# Changing a nanobody at its interface with XisI

The target is the XisI protein of *Cuspidothrix issatschenkoi*, or possibly one domain of it. The binding site combines two loop segments with neighbouring strands and helices, and offers a mixture of acidic, polar and aromatic side chains.

Target sequence: MDRIETYRNMIRNALKSYLDISYANANIRNRAAFDSESDQYLIISEGWAEKKHLHSCLIHIEIINGKVWIQCDNTEYGVANELMQSGIPKEDIVLGFHEPNVRQYTGFAVA

Starting binder, a 113-residue nanobody: EVQLVESGGGVVQPGGSLRLSCVASRIKFSLFHVAWYRQTPGNQRDWLATIYTQRPQIYADSVKGRFTVSRDNAKNTVYLQMNSLRPEDTALYYCRDLLRGYWGQGTLVTVSS

Here is the predicted structure of the unmutated complex.
């Protein structure tokens, strides 16, 4: 299994754990959308609190030029930490939710 | 929705200290990745610091050693402690929820004698 397919598996496995999260005050659930052809991996939180439609991205990961870009991470632990613990090296992870000039301070890849 | 409100700004003499607060609370979950910015008239907002839940905080070179970001999860609040303030720190200070892109309204800090 090549390096990128290994990363795809690690991403899918890490994100599946968020599908079991329950929200105490609403009919809200997490939904996965994984597309290996475009390398888009999303967890969407959606549902209703009374008359209010709640819809937001919990996690958005892409693979771009052989690196794992975290474009959105609304988790307490941090999905970057989880991916590193699964074996993705820091130099292959980009915190894409930071503007470019901030990324040099994060300890992850800049691009 | 998450809504951010900054507070704690004011007028302080050079060398003084201020602590700014950023509150985000609506749905019961933790505030995770928050950054502080500042803006002077006619300029873009400058990044100052970012706090995470499970990673070391990071700082811009211009404030490293003088500013400290921290959090109190029980109050769903993030703080910016500003020490050794200088006149060039005079600005409108914003917090930002990095995940949803929300900004606060800003709190004014003026450093002058």
């Amino acid at each position: 299994m090549d390096r990128i397919e290994t990363y795809r598996n690690m991403i899918r496995n890490a994100l599946k754990s968020y599908l079991d999260i329950s929200y105490a005050n609403a009919n809200i659930r997490n939904r996965a959308a994984f597309d290996s052809e475009s390398d888009q991996y999303l967890i969407i939180s959606e549902g209703w609190a009374e008359k209010k439609h709640l819809h937001s991205c919990l996690i958005h990961i892409e693979i771009i030029n052989g690196k794992v870009w975290i474009q959105c991470d609304n988790t307490e632990y941090g999905v970057a930490n989880e991916l590193m613990q699964s074996g993705i090296p820091k130099e292959d992870i980009v915190l894409g939710f930071h503007e470019p000039n901030v990324r040099q301070y994060t300890g992850f890849a800049v691009a | 929705e998450v809504q951010l409100v900054e507070s704690g700004g004011g007028v302080v003499q050079p060398g003084g200290s201020l602590r700014l607060s950023c509150v985000a609370s609506r749905i019961k979950f933790s505030l995770f990745h928050v950054a502080w910015y500042r803006q002077t008239p006619g300029n873009q907002r400058d990044w100052l610091a970012t706090i995470y839940t499970q990673r070391p905080q990071i700082y811009a070179d211009s404030v490293k050693g003088r500013f400290t970001v921290s959090r109190d999860n029980a109050k769903n609040t993030v703080y910016l402690q500003m020490n050794s303030l200088r006149p060039e720190d005079t600005a409108l200070y914003y917090c930002r929820d990095l995940l949803r892109g929300y900004w606060g309204q800003g709190t004014l800090v003026t450093v002058s004698s």

Numbering is sequential along each chain and follows no antibody scheme. The nanobody's binding loops, CDR1, CDR2 and CDR3, meet the target stretch from Asp73 to Tyr77. CDR2 also reaches target Phe97 and His98, while the framework touches target Glu99, Val102 and Tyr105. All structures and binding outcomes here are computed predictions, not measurements.

## Trial 1: phenylalanine 32 to asparagine

The predicted outcome for phenylalanine 32 to asparagine, compared with the starting design, is a large loss. In CDR1, Phe32 lies against target Asn74, Thr75 and Glu76. With asparagine there, the binder cannot be placed reliably, perhaps because a small amide cannot replace the ring's broad surface.

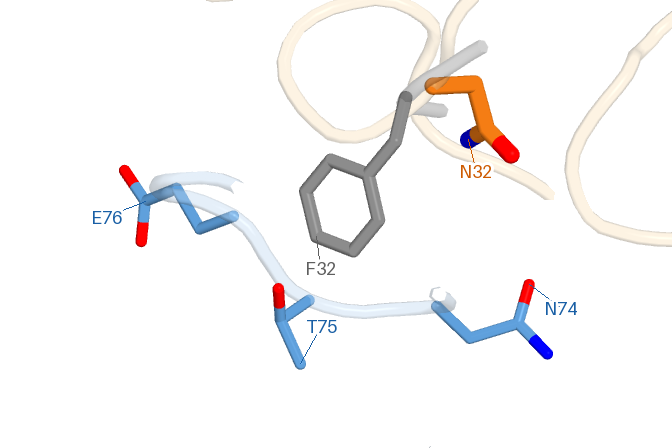
Phenylalanine 32 to asparagine, with the old side chain gray, the new one orange, and target Asn74, Thr75 and Glu76 blue. Only one of the repeated predictions is pictured each time, with dashes for its possible hydrogen bonds; the text counts only contacts that most of the models share.

## Trial 2: isoleucine 27 to arginine

Changing isoleucine 27 to arginine sharply reduces predicted binding. Binder Ile27 has no lasting contact with the target, and the variant's position is uncertain, so contacts do not explain the result. One possibility is that this hydrophobic residue helps shape CDR1.

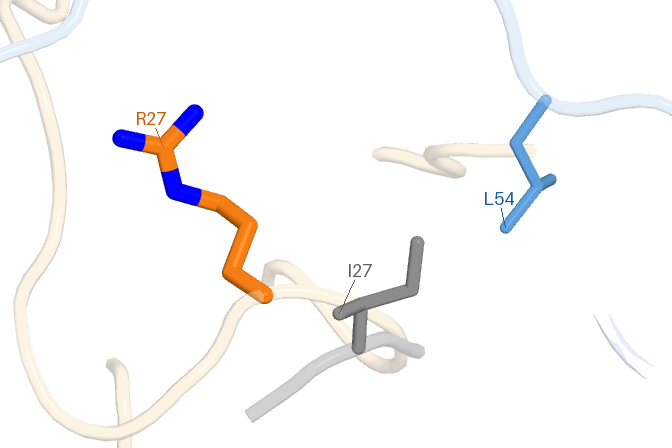
Isoleucine 27 to arginine, overlaid on the earlier pose, near target Leu54.

## Trial 3: leucine 99 to serine and arginine 100 to lysine

With leucine 99 to serine and arginine 100 to lysine, predicted binding is much improved over the starting design. In CDR3, Leu99 rests against target Asp73 and Asn74, while Arg100 only grazes target Ser56 and Asn74. The new Ser99 hydrogen-bonds to the backbone of Asp73, Lys100 hydrogen-bonds to Ser56, and both lie against Asn74. Binder His33 also gains a hydrogen bond to the backbone of target Thr75 and loses its packing against target Phe97.

This polar patch seems to suit well-placed hydrogen-bonding groups, although neither change can be credited alone. Both are carried forward.

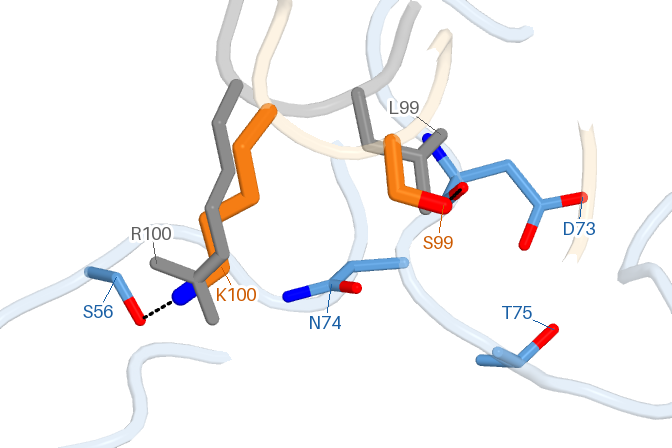
Leucine 99 to serine and arginine 100 to lysine, with target Ser56, Asp73, Asn74 and Thr75.

## Trial 4: tyrosine 52 to glycine

Against the best design so far, tyrosine 52 to glycine is a large predicted loss. Tyr52, in CDR2, both presses against target His98 and hydrogen-bonds to it. Glycine has no side chain for either job, which may be why no convincing complex emerges.

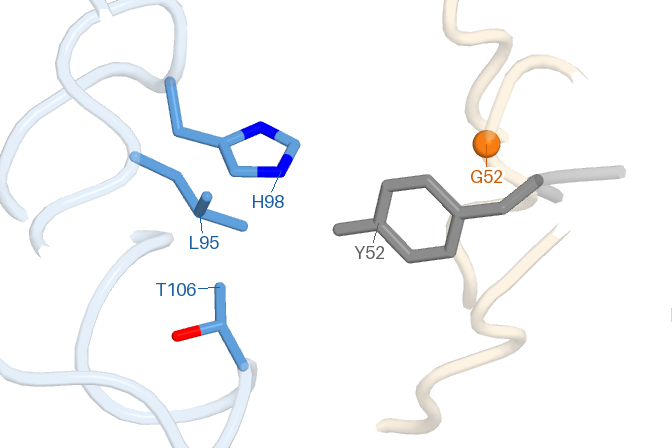
Tyrosine 52 to glycine, with target Leu95, His98 and Thr106.

## Trial 5: glycine 101 to glutamine

What glycine 101 to glutamine does is boost predicted binding. Gly101 in CDR3 makes no consistent target contact, whereas glutamine reaches the backbone of target Phe97 with a hydrogen bond. That addition apparently outweighs a lost hydrogen bond between binder Asp61 and target Tyr105. The change is kept.

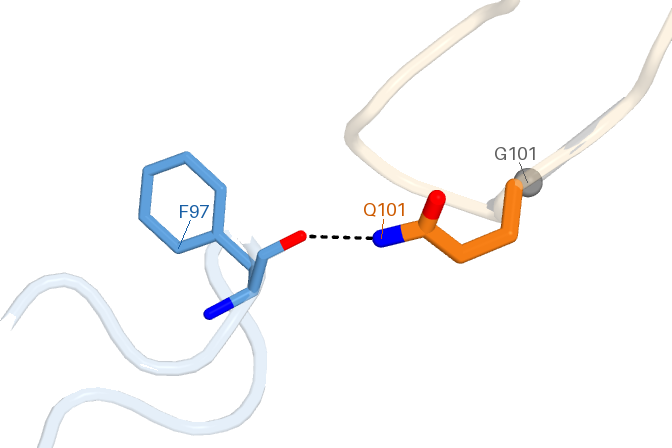
Glycine 101 to glutamine, with target Phe97.

## Trial 6: tyrosine 52 to histidine

For tyrosine 52 to histidine, the prediction is much weaker binding than the best design so far. Histidine keeps the hydrogen bond to target His98, but its packing moves from that residue to target Phe97. The backbone of binder Gln54 also loses its hydrogen bond to target Asn81. A bond to His98 thus seems insufficient without the fit of tyrosine's larger ring.

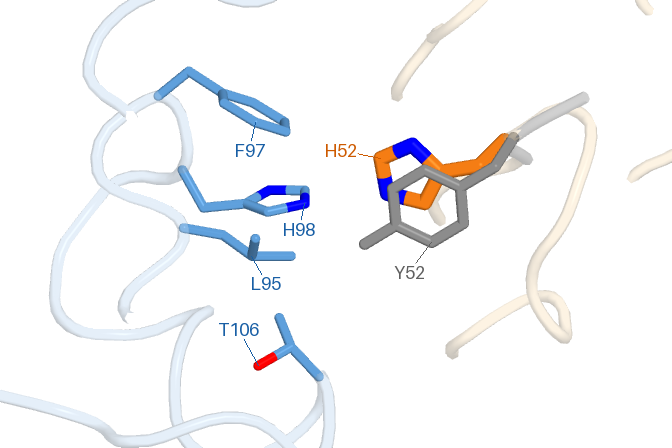
Tyrosine 52 to histidine, with target Leu95, Phe97, His98 and Thr106.

## Trial 7: arginine 55 to glycine and tyrosine 59 to tryptophan

The computed outcome for arginine 55 to glycine with tyrosine 59 to tryptophan is a large loss. In CDR2, Arg55 hydrogen-bonds to target Asn81 and leans on target Phe108, though it sits near the like charge of target Lys90. Binder Tyr59 only brushes target Tyr105. The variant has no dependable placement, and this trial cannot separate the two changes.

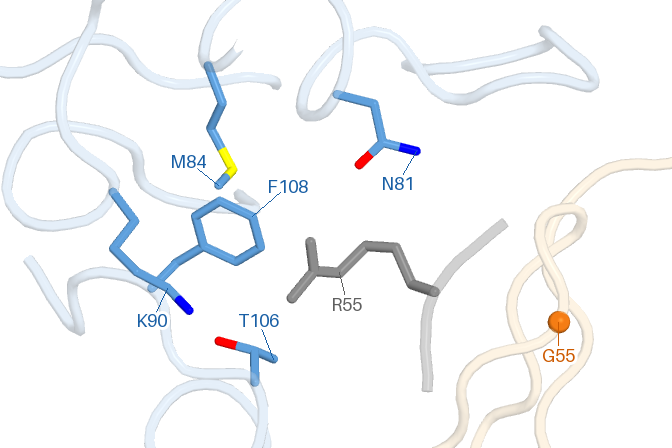
Arginine 55 to glycine, overlaid on the earlier pose, with target Asn81, Met84, Lys90, Thr106 and Phe108.

## Trial 8: arginine 55 to tryptophan

Changing arginine 55 to tryptophan reduces modelled binding. Tryptophan preserves the hydrogen bond to target Asn81 and the contact with Phe108, and adds packing against target Ala80, Asn81 and Leu95. However, binder Gln54 loses its backbone hydrogen bond to Asn81. The rigid ring may gain its extra contact at the cost of disturbing the loop.

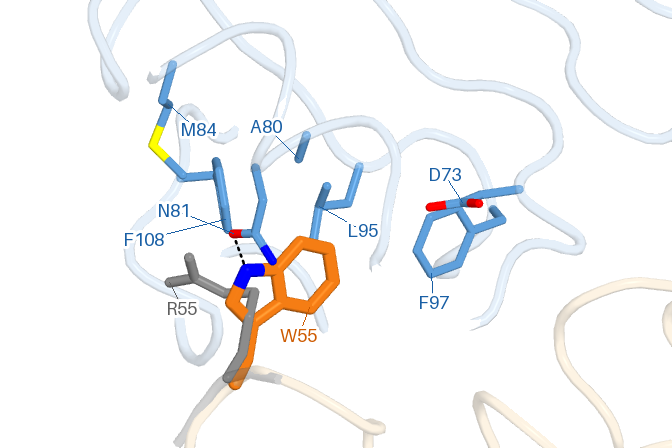
Arginine 55 to tryptophan, with target residues including Ala80, Asn81, Leu95 and Phe108.

## Trial 9: tyrosine 59 to asparagine

With tyrosine 59 to asparagine, predicted binding is weakened relative to the best design so far. Both side chains merely skim target Tyr105, so the contacts leave the difference unexplained.

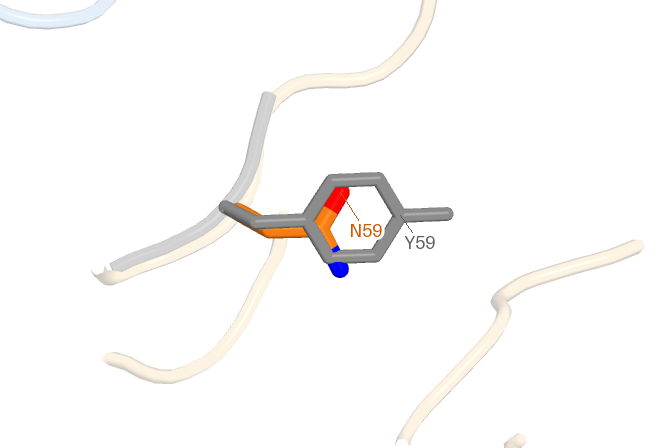
Tyrosine 59 to asparagine, with no target residue close enough to draw.

## Trial 10: tyrosine 52 to threonine

The predicted result of tyrosine 52 to threonine is a large loss, with no reliable binding arrangement. Threonine has a hydroxyl, but is probably too short to reproduce tyrosine's packing and hydrogen bond at target His98. Like glycine and histidine, it suggests that a smaller residue serves poorly here.

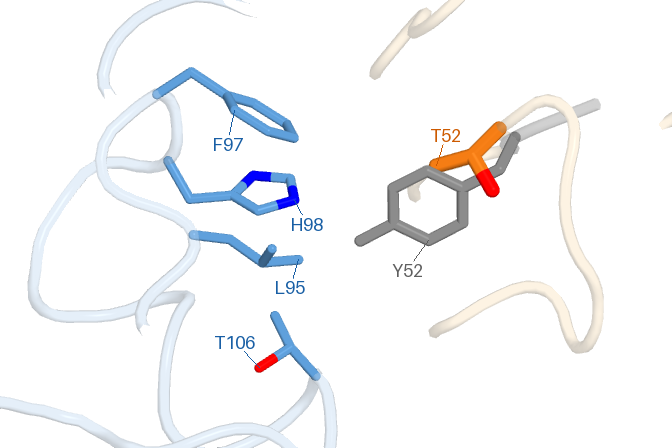
Tyrosine 52 to threonine, overlaid on the earlier pose, with target Leu95, Phe97, His98 and Thr106.

## Trial 11: threonine 50 to proline

What threonine 50 to proline does is greatly reduce expected binding. Thr50 in CDR2 also sits against target His98, and the variant cannot be positioned with confidence. Proline restricts the backbone and lacks an amide hydrogen, so it may distort the base of the loop.

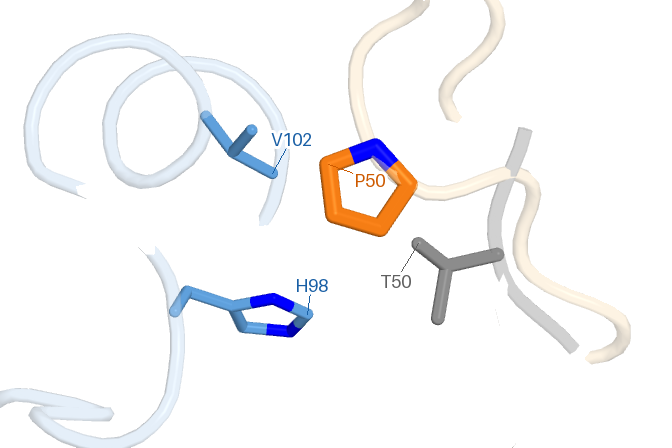
Threonine 50 to proline, overlaid on the earlier pose, with target His98 and Val102.

## Trial 12: threonine 53 to leucine

For threonine 53 to leucine, the prediction is weaker binding than the best design so far. Thr53 in CDR2 rests against target Glu76 and hydrogen-bonds to its backbone. Nonpolar leucine keeps the packing but loses the bond, a plausible cause of the decline.

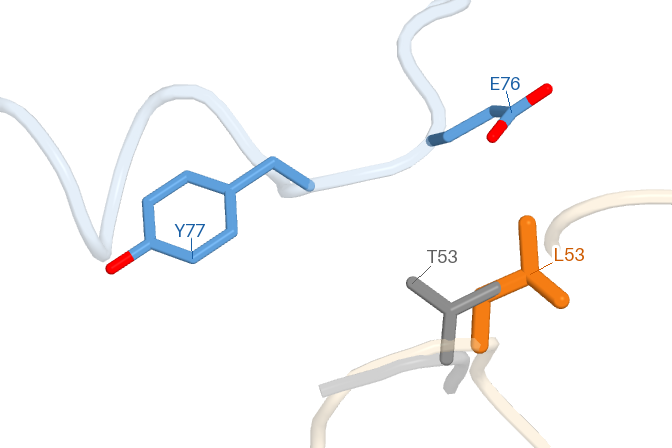
Threonine 53 to leucine, with target Glu76 and Tyr77.

## Trial 13: threonine 53 to arginine

The predicted outcome for threonine 53 to arginine is about a wash. Arginine also gives up the backbone hydrogen bond, but forms a salt bridge with target Glu76 while still lying against it. One polar interaction appears to replace the other, which leucine cannot manage. The best design so far keeps Thr53.

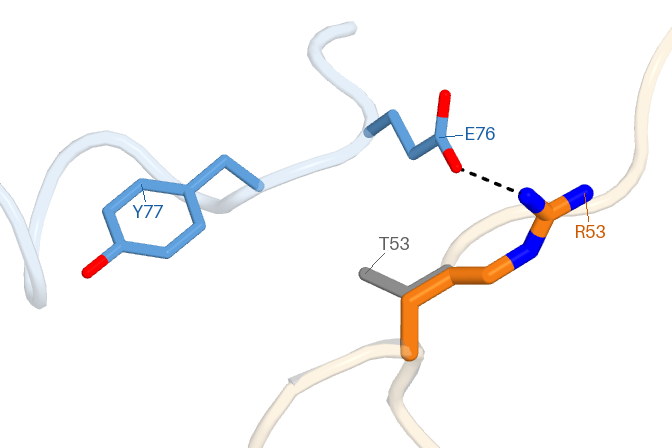
Threonine 53 to arginine, with target Glu76 and Tyr77.

## Trial 14: arginine 55 to glycine

On its own, arginine 55 to glycine sharply reduces predicted binding. The contacts with target Asn81 and Phe108 vanish. Binder Phe32 also comes away from target Glu76, and binder His33 and Thr53 lose their hydrogen bonds to the target backbone, although binder Gln54 gains one at Glu76. Arg55 may therefore help seat the wider interface, and its removal could be enough to explain trial 7.

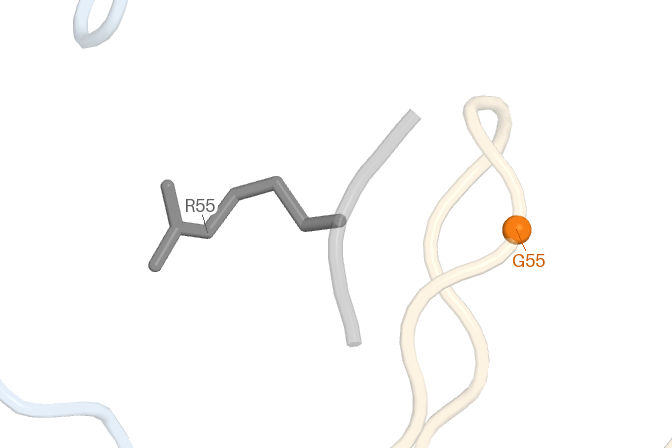
Arginine 55 to glycine, with the old binder overlaid on the new pose and no target residue close enough to draw.

## Trial 15: isoleucine 58 to threonine and tyrosine 59 to threonine

With isoleucine 58 to threonine and tyrosine 59 to threonine, modelled binding is much weakened. In CDR2, Ile58 nestles against target Tyr105 and Thr106 and Tyr59 grazes Tyr105, but neither threonine holds a target contact. The binder shifts, losing the packing of Phe32 against target Asn74 and of Tyr52 against target His98, along with Lys100's bond to target Ser56. Reduced hydrophobic surface may be responsible, but the two changes' shares are unknown.

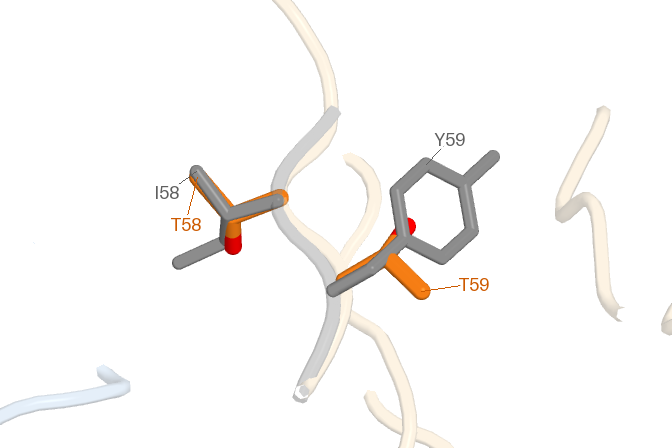
Isoleucine 58 and tyrosine 59 to threonine, with the old binder overlaid on the new pose and no target residue close enough to draw.

## Trial 16: phenylalanine 32 to histidine and lysine 100 to leucine

Compared with the best design so far, phenylalanine 32 to histidine with lysine 100 to leucine is a large predicted loss. Neither new residue steadily engages the target, so the packing along target Asn74 to Glu76 and the bond to Ser56 disappear. Binder His33 and Ser99 lose hydrogen bonds to the target backbone, and binder Leu98 leaves target Phe97. New packing by binder Leu31 on target Glu76 and by His33 on Phe97 apparently fails to compensate. Either change, or both, could be responsible.

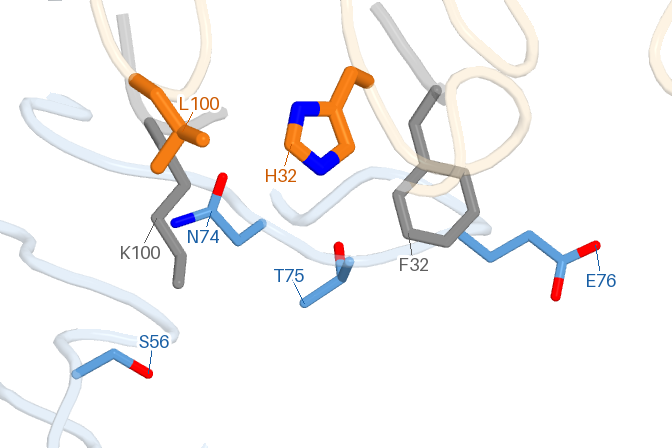
Phenylalanine 32 to histidine and lysine 100 to leucine, with target Ser56, Asn74, Thr75 and Glu76.

## Trial 17: glutamine 54 to arginine

Changing glutamine 54 to arginine boosts predicted binding. Both versions of this CDR2 residue lie against target Tyr77 and hydrogen-bond through their backbone to target Asn81, so the contacts do not explain the gain. A positive charge near target Glu76 might help, although no salt bridge appears. The change is kept.

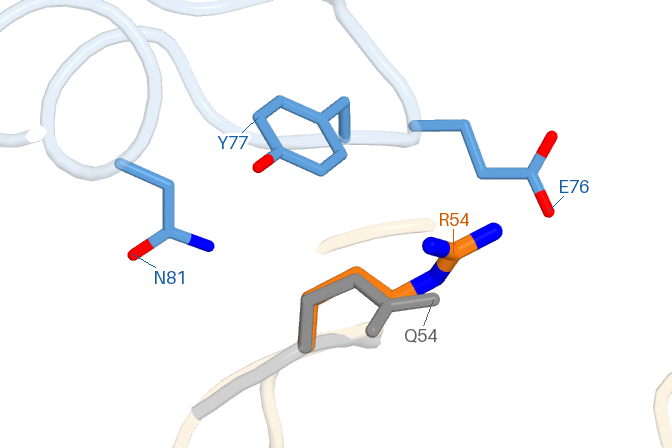
Glutamine 54 to arginine, with target Glu76, Tyr77 and Asn81.

## Trial 18: arginine 55 to glycine and leucine 98 to glutamate

For arginine 55 to glycine with leucine 98 to glutamate, the prediction is far weaker binding, with no trustworthy pose. Beforehand, Arg55 engages target Asn81 and Phe108, and Leu98 in CDR3 rests on target Phe97. A carboxylate may suit that ring poorly, but the glycine change is damaging alone in trial 14, so glutamate's own effect is unknown.

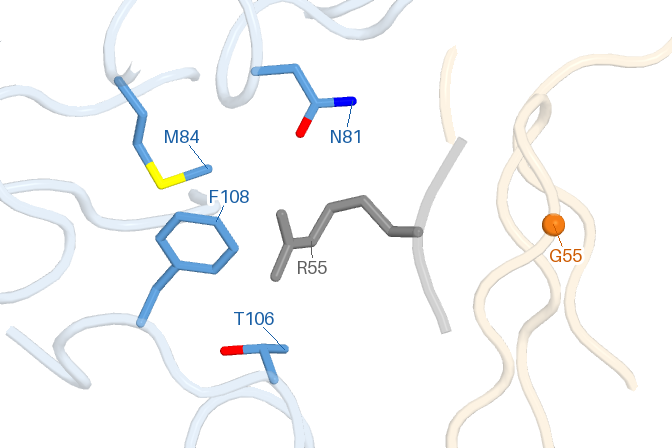
Arginine 55 to glycine, overlaid on the earlier pose, with target Asn81, Met84, Thr106 and Phe108.

## The final design

The overall best design comes from trial 17 and combines glutamine 54 to arginine, leucine 99 to serine, arginine 100 to lysine and glycine 101 to glutamine. It is predicted to bind far better than the start, with a confidently modelled interface.

Final sequence: EVQLVESGGGVVQPGGSLRLSCVASRIKFSLFHVAWYRQTPGNQRDWLATIYTRRPQIYADSVKGRFTVSRDNAKNTVYLQMNSLRPEDTALYYCRDLSKQYWGQGTLVTVSS

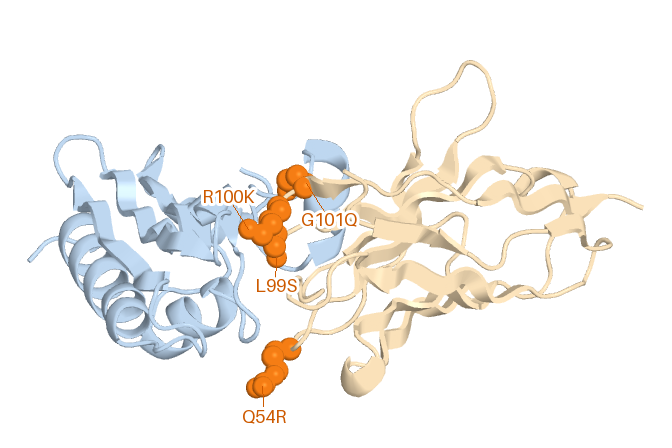
The final complex, with the target pale blue, the binder pale orange and the changed side chains as orange spheres.

## What this target wants from a binder

The predictions favor polar side chains at binder positions 99 to 101. Serine, lysine and glutamine there hydrogen-bond to the target's Asp73 backbone, Ser56 and Phe97 backbone, respectively. They also favor keeping the binder's aromatic Phe32 against target Asn74 to Glu76, and its Tyr52 against target His98.

Elsewhere in CDR2, they favor threonine or arginine at 53 for a polar interaction with target Glu76, arginine at 54 beside target Tyr77, and arginine at 55 reaching target Asn81 and Phe108. Hydrophobic binder Ile58 probably helps at target Tyr105, though it is changed only as part of a pair.

The predictions argue against smaller residues at binder positions 32 and 52, proline at 50, leucine at 53, and glycine or tryptophan at 55. They also favor retaining binder Ile27 and Tyr59, where the replacements tried lower predicted binding even though these residues have little direct contact with the target.